# Fitting a minibinder to a helical site on a DUF1318 protein

The site on this DUF1318 domain-containing protein from Verrucomicrobiota poses a mixed chemical problem. Its helices present methionine, leucine and aromatic side chains alongside lysine, arginine and glutamate, so a partner must contend with oily surface and charge at close quarters. Everything said here about structure and binding comes from computed predictions, with nothing measured.

Target sequence: MMMILNPQLLNDLYMKSYNYLKPAFLSILFLGMGVHAFADYASRMKERLPALVESKDQGLVGEGTDGFVYLREGSSEKVKDMVSSENEDRKLLFKAMASKTGGSVDDVATKFSKALVTKSKKGHWFRKSSGEWMQRK

Starting minibinder, 67 residues: MDELFKAMISLVKDPNYSEEEVEKLVEKMDPESARLFKKALREAKETGDKELGEIAVYIIYRIFLSQ

Predicted complex (target, then binder):
């Protein structure tokens, strides 16, 4: 059993990382800078999720092992715009997670990707770093 | 599930959430998701870090509840 593929262990790793980085002073800095981006990207990603799943169901997009979504053949301009918006929000998510856990953006993105692949529906597509497409069995 | 996600976010943003509200909401979850959500609520409250709470809710929802 691989630790990364175990959903319970994956959850614990994420939650342990969040517990490790808790300085109240970061909250003060965000307020002082007038930060408007407190997890707005999470709300956007949640609202976008049904459309993203529909595109995955149609084979128009798939998850990459680098944590980002990729276009497949047959994608419309609307799907292309959706993917661009999703990946921008994922960059924000990965940066925030890395900052809060003391890890690298690439490591966070890779772990996110593995969790999504593990939980993906049969028939969804994922893209290897080589550019090769694999379909979830 | 939209209603569940909205309720989870609402509790994370509310520093005065009640345990009764939490228990009613987690009745809709498997035990592990409920445990992780309760942990995320406590950490967001203790740190004052609402971004941490919203990230955790999105991850729990996306990975464990929506699929």
């Amino acid at each position: 059993m691989m630790m990364i593929l175990n959903p319970q262990l994956l959850n614990d790793l994420y939650m342990k990382s969040y517990n490790y980085l808790k300085p109240a002073f970061l909250s003060i800095l965000f307020l002082g800078m007038g930060v408007h981006a407190f997890a707005d990207y999470a709300s956007r990603m949640k609202e976008r999720l049904p459309a993203l799943v529909e595109s995955k169901d149609q084979g128009l997009v798939g998850e990459g092992t680098d944590g980002f979504v990729y276009l497949r053949e047959g994608s419309s301009e609307k799907v292309k715009d959706m993917v661009s918006s999703e990946n921008e929000d994922r960059k924000l998510l990965f940066k925030a997670m890395a900052s809060k856990t003391g890890g690298s953006v690439d490591d966070v993105a890779t772990k996110f990707s593995k969790a999504l692949v593990t939980k993906s529906k049969k028939g969804h597509w994922f893209r290897k770093s080589s550019g090769e497409w694999m379909q979830r069995k | 599930m939209d209603e569940l996600f909205k309720a989870m976010i609402s509790l994370v943003k509310d520093p005065n959430y009640s345990e009764e509200e939490v228990e009613k909401l987690v009745e809709k979850m498997d035990p592990e998701s409920a445990r992780l959500f309760k942990k995320a609520l406590r950490e967001a409250k203790e740190t004052g870090d609402k971004e941490l709470g919203e990230i955790a809710v999105y991850i729990i929802y996306r990975i464990f509840l929506s699929q």

The binder meets the target mainly through helix 4. Each step makes one or more replacements in the template, meaning the best design so far.

## Step 1: F64->E

Binder F64, late in helix 4, only grazes target K119. If F64->E is introduced, the predicted verdict for binding is no real change. E64 forms a salt bridge with K119, but the pose shifts and binder I55 trades target L93 and K100 for F38. Gains and losses may cancel, and the template keeps F64.

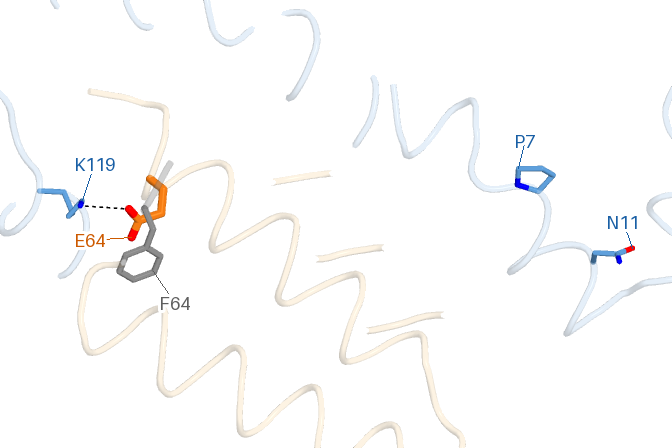
F64->E near target P7, N11 and K119, with the old side chain gray, the new one orange and target residues blue. In every panel, a dashed line is a polar contact in that particular model; some don't hold up in repeat predictions, and the text doesn't count them.

## Step 2: E32->M and E51->K

Binder E32 in helix 3 has no lasting target contact, while E51 in helix 4 hydrogen-bonds to target Y41 and forms a salt bridge with target K100. With both replacements, predicted binding weakens sharply. No reliable pose emerges, and neither is kept. Repulsion between the new lysine and K100 is plausible, though the pair cannot be separated.

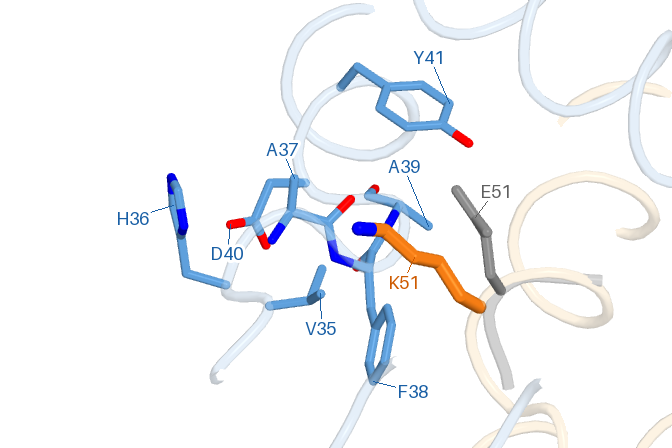
E51->K laid onto the earlier pose, near target F38, A39, D40 and Y41.

## Step 3: A40->T

Binder A40 sits in helix 3 without a steady partner on the target. A40->T leaves modelled binding about flat against the template. The pose shifts and binder E51 reaches target F38, but threonine also stays off the interface, which probably explains the indifference. A40 remains.

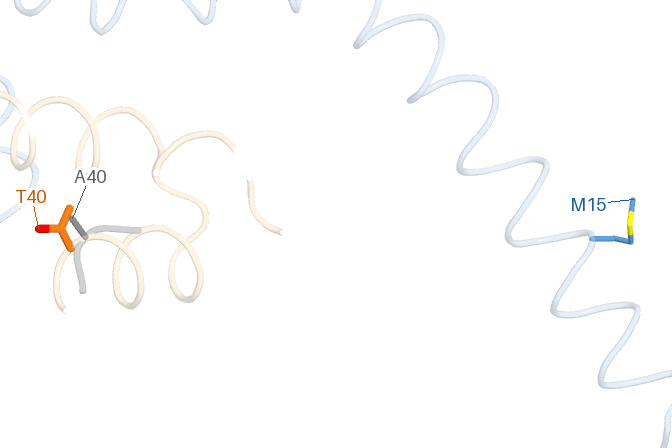
A40->T with target M15.

## Step 4: K39->L and R62->N

Binder K39 in helix 3 makes no consistent contact. R62 in helix 4 lies against target L49 and L116 and pairs with target E63, close to the like charges of target K56 and R90. The binder with both replacements is a far weaker predicted hit than the template. It finds no dependable pose and is dropped. Asparagine may be too short to cover arginine's surface, but K39->L could also contribute.

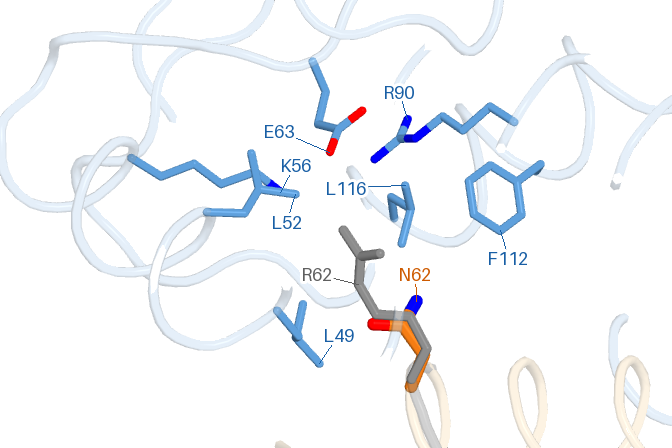
R62->N laid onto the earlier pose, among target L49, K56, E63, R90 and L116.

## Step 5: Y58->H

Binder Y58, midway along helix 4, nestles among target A42, M45, K46, L93 and F112. If Y58->H is introduced, the computed verdict is impairment. Histidine retains only A42, and the binder shifts. A smaller, more polar ring seems to fill this largely nonpolar patch poorly, so the template is unchanged.

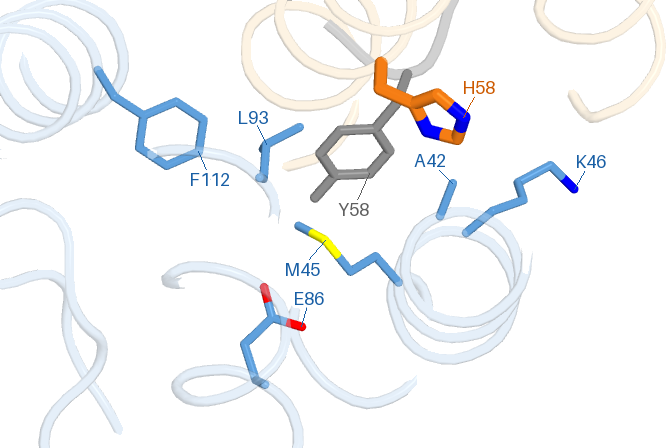
Y58->H among target A42, M45, K46, L93 and F112.

## Step 6: R35->G and I55->E

Binder R35 in helix 3 forms a salt bridge with target D12, and I55 in helix 4 rests against target Y41, L93, M97 and K100. With these replacements, expected binding weakens greatly. The variant cannot be placed with confidence and is discarded. Burying glutamate is costly, while glycine removes a charge pair and can destabilize a helix, so either could be responsible.

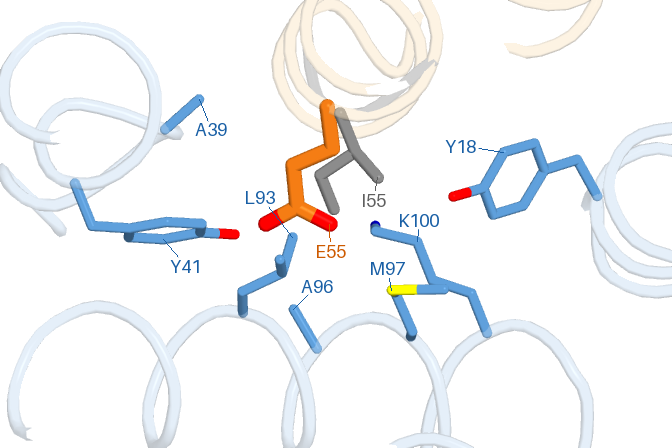
I55->E laid onto the earlier pose, near target Y41, L93, M97 and K100.

## Step 7: D2->S

Binder D2, in the N-terminal loop, forms a salt bridge with target K46. D2->S sends predicted binding down against the template. Serine still hydrogen-bonds to K46, but the pose moves and binder Y58 loses target A42. A neutral hydroxyl is probably a poorer partner for lysine than a carboxylate. D2 stays.

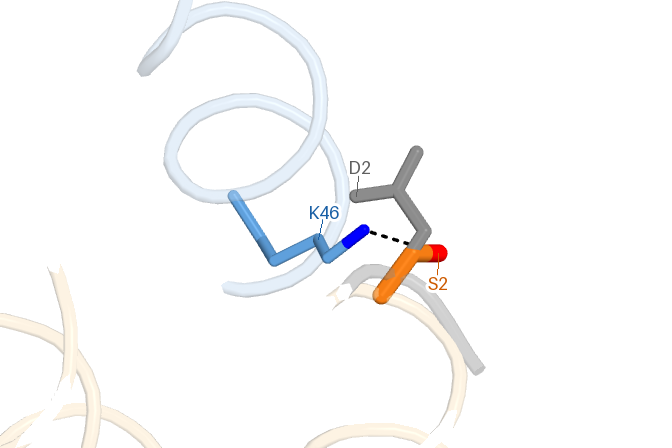
D2->S beside target K46.

## Step 8: Y58->F

Binder Y58 contacts target A42, M45, K46, L93 and F112, and this replacement removes only its hydroxyl. The binder with Y58->F is a stronger predicted hit and becomes the template. In a shifted pose, F58 meets target F38, A42, M45 and L93. Binder L52 gains target M97, and binder E54 and I55 gain target F38.

Together with histidine's result, this suggests that the patch prefers a large, nonpolar ring. The hydrogen bond from binder E51 to target Y41 disappears, but it also does so in steps 1 and 5, so its loss does not track the outcome.

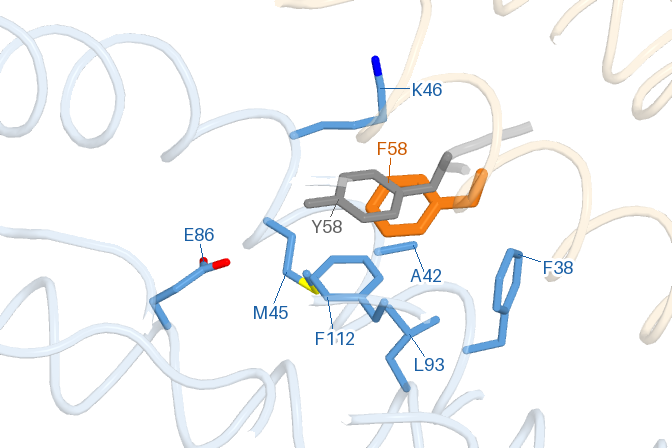
Y58->F among target F38, A42, M45, K46, L93 and F112.

## Step 9: F5->E and E51->Q

Binder F5 in helix 1 leans on target K46, and E51 lies along target K100, pairing with its charge. If both replacements are introduced, the predicted verdict is severe impairment. No trustworthy pose results, and the template stands. One replacement removes a ring from a lysine's hydrocarbon stem and the other neutralizes a salt-bridge partner, but their shares of the loss are unknown.

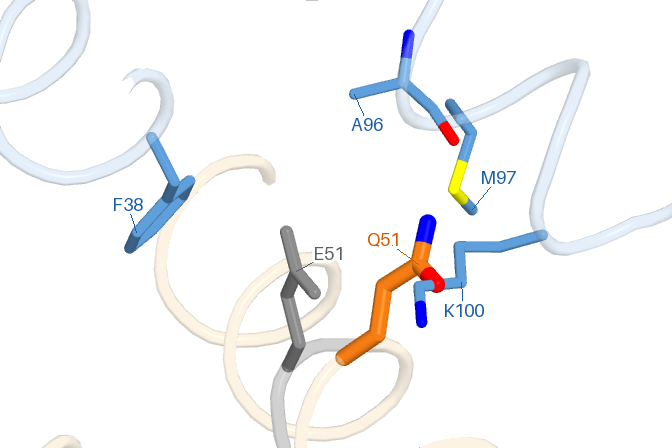
E51->Q laid onto the earlier pose, near target F38, A96, M97 and K100.

## Step 10: R62->Y

In the current pose, binder R62 touches target L49 and F112 and forms a salt bridge with target E86, close to target R90. With R62->Y, modelled binding improves, and the replacement is carried forward. Tyrosine keeps L49 and F112, adds target M45 and hydrogen-bonds to E86. Its ring likely suits the nonpolar surface, while its hydroxyl serves the glutamate without putting a positive charge beside R90.

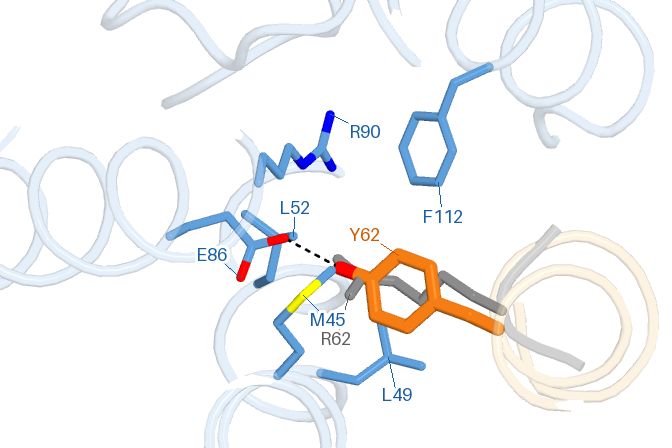
R62->Y among target M45, L49, E86, R90 and F112.

## Step 11: I59->M and Y61->N

On binder helix 4, I59 sits against target L93, M97 and F112, and Y61 against target K46. The pair of replacements sends computed binding far down against the template and is rejected. M59 keeps the same partners, whereas N61 loses steady contact and binder F5 also leaves K46. Lost packing around that lysine is the likelier cause, though this step alone does not isolate it.

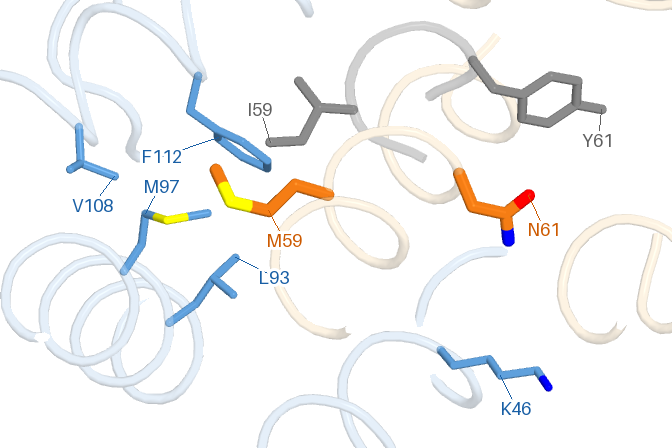
I59->M and Y61->N with target K46, L93, M97 and F112.

## Step 12: K50->Y and S66->A

Binder K50, early in helix 4, has no regular target partner, and S66 in the final loop just brushes target L49. The binder with both replacements is a stronger predicted hit, and both enter the template. The pose shifts, yet Y50 remains off the interface and A66 still only brushes L49. The contacts do not explain the gain, and neither replacement can be credited alone.

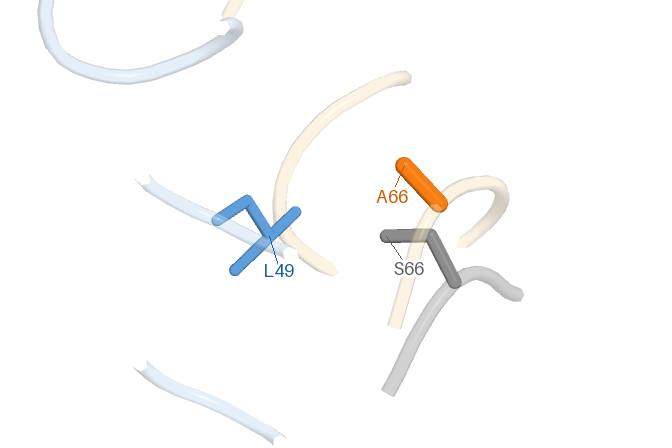
S66->A beside target L49.

## Step 13: F58->P and F64->W

Binder F58 now contacts target A42, M45 and L93, while F64 rests on target K119. If both replacements are introduced, the expected verdict is a large impairment. There is no convincing pose, and neither is retained. Proline removes the central ring and probably distorts helix 4, although the bulkier tryptophan may add to the damage.

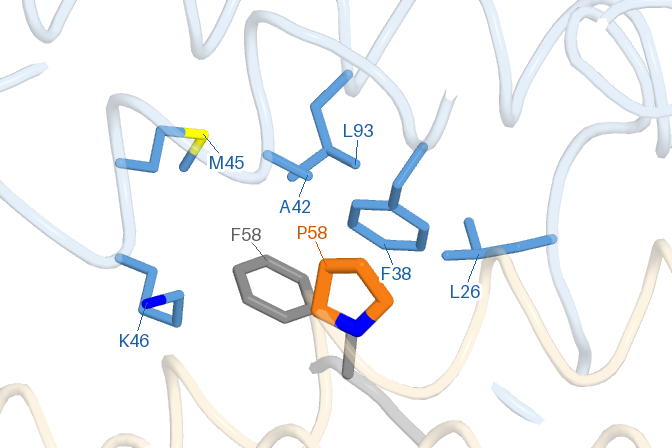
F58->P near target F38, A42, M45, K46 and L93.

## Step 14: I59->M

Binder I59 lies against target L93, M97 and F112. With I59->M alone, predicted binding holds about steady, and the template keeps isoleucine. Methionine reaches the same residues despite a shift in pose, so this patch appears to accept either hydrophobic shape. That points to Y61->N as the main liability in step 11, although the template has since changed.

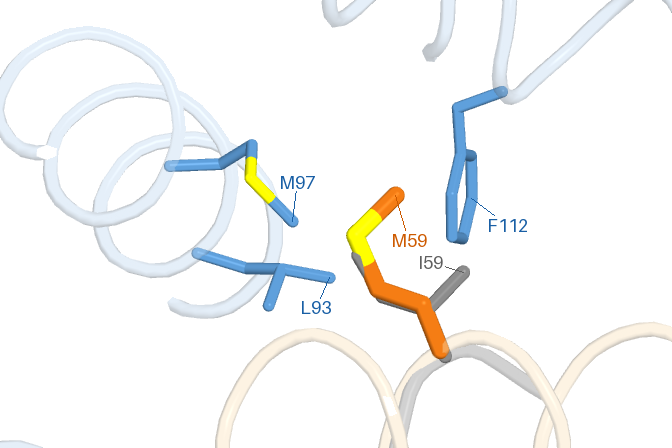
I59->M against target L93, M97 and F112.

## Step 15: F58->V and Q67->H

Binder F58 covers target A42, M45 and L93, and the terminal Q67 touches target L116. These replacements take modelled binding far down against the template and are set aside. V58 reaches only A42, while H67 moves to target K119. Valine's retreat resembles histidine's in step 5 and suggests an underfilled patch, but the terminal change may matter too.

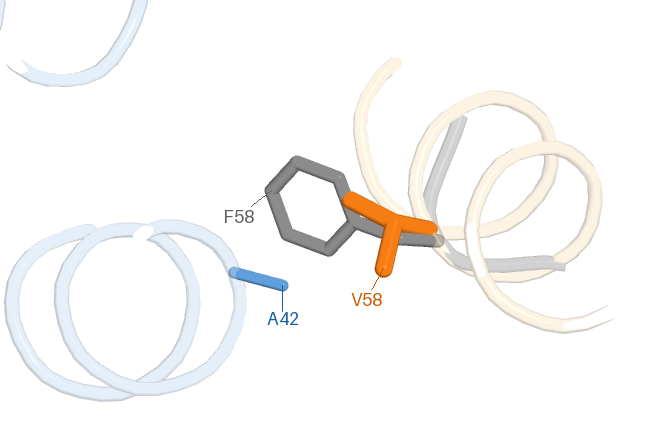
F58->V beside target A42, with the old binder laid onto the new pose.

## Step 16: L65->V

Binder L65, at the end of helix 4, makes no sustained target contact. The binder with L65->V is a weaker predicted hit, so leucine stays. Valine makes none either, though the pose shifts and binder F58 gains target F38. The contacts offer no clear cause. Valine's lower helix propensity or altered packing within the binder may be responsible.

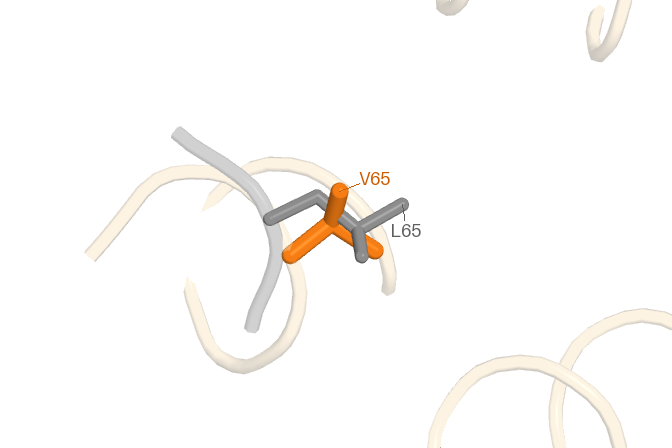
L65->V with the old binder laid onto the new pose and no target residue close enough to draw.

## Step 17: I55->L and L65->V

Binder I55 now touches target F38, A96 and M97, while L65 is off the interface. If both replacements are introduced, the computed verdict is impairment, and neither is adopted. L55 keeps A96 and M97, but in the shifted pose target F38 exchanges binder positions 54 and 55 for F5 and F58. Since L65->V is already unfavorable alone, the loss cannot be assigned to I55->L.

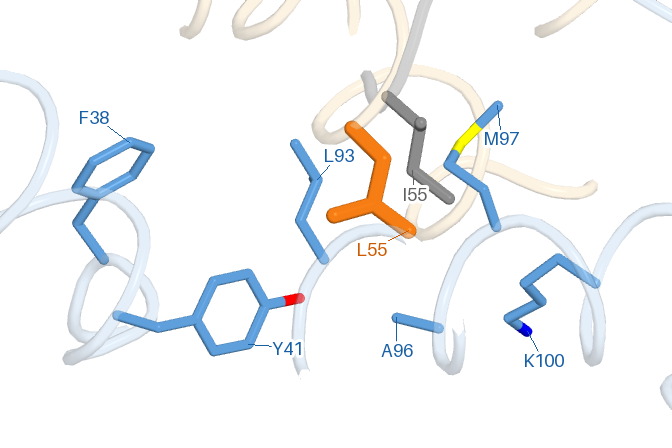
I55->L among target F38, Y41, L93, A96, M97 and K100.

## Step 18: V12->A and L65->V

Neither binder V12 in helix 1 nor L65 steadily touches the target. With both replacements, predicted binding weakens, and the template is retained. Both new residues stay off the interface, while a shift brings binder I63 onto target K119. L65->V could account for the decline, leaving the effect of V12->A unresolved.

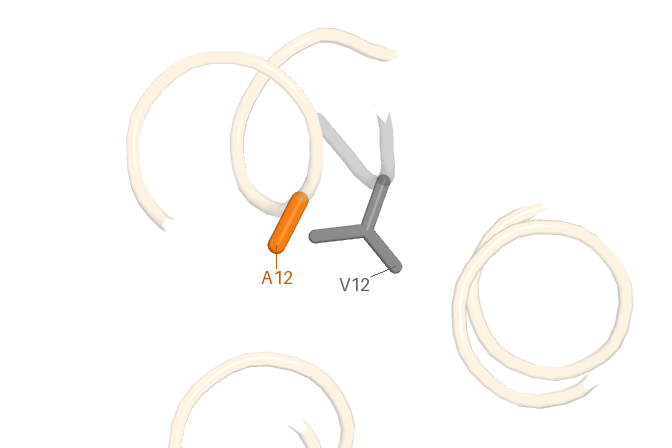
V12->A, with no target residue near enough to show.

## What this target wants

The best design carries K50->Y, Y58->F, R62->Y and S66->A. It is predicted to bind far better than the starting design, with a confidently modelled interface.

Final sequence: MDELFKAMISLVKDPNYSEEEVEKLVEKMDPESARLFKKALREAKETGDYELGEIAVFIIYYIFLAQ

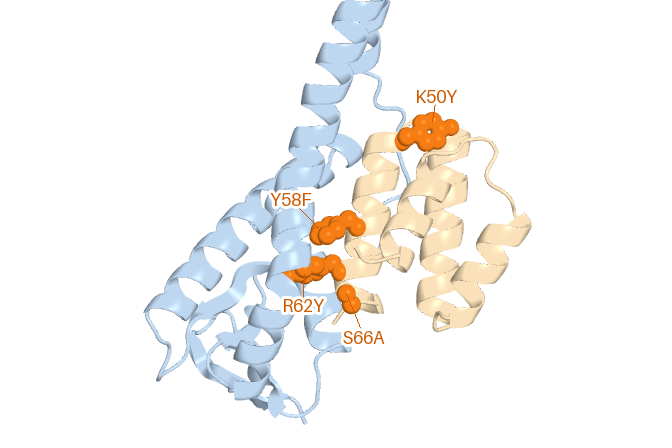
The final complex, with the target pale blue, the binder pale orange and side chains that differ from the start as orange spheres.

The predictions favor a hydrophobic face on binder helix 4, where L52, I55, F58, I59 and I63 cover a target surface including F38, M45, L93, M97, F112 and L116. Phenylalanine is the best residue tried at binder position 58, and position 59 accepts isoleucine or methionine. At position 62, tyrosine is favored over arginine, probably because it combines nonpolar packing with an uncharged hydrogen-bond donor for target E86.

Around this face, the favored designs keep binder D49 and E51 paired with target K100, and the rings of binder F5 and Y61 against target K46. They also retain D2 and L65 and gain from Y50 and A66 as a pair, although none of these is a main contact in the final interface.

The predictions argue against a smaller or more polar residue at binder position 58, serine at 2, valine at 65 and probably asparagine at 61. Removing the acid at 51, putting a charge at 55, shortening 62 or placing proline in helix 4 also looks risky, though that evidence comes only from paired replacements.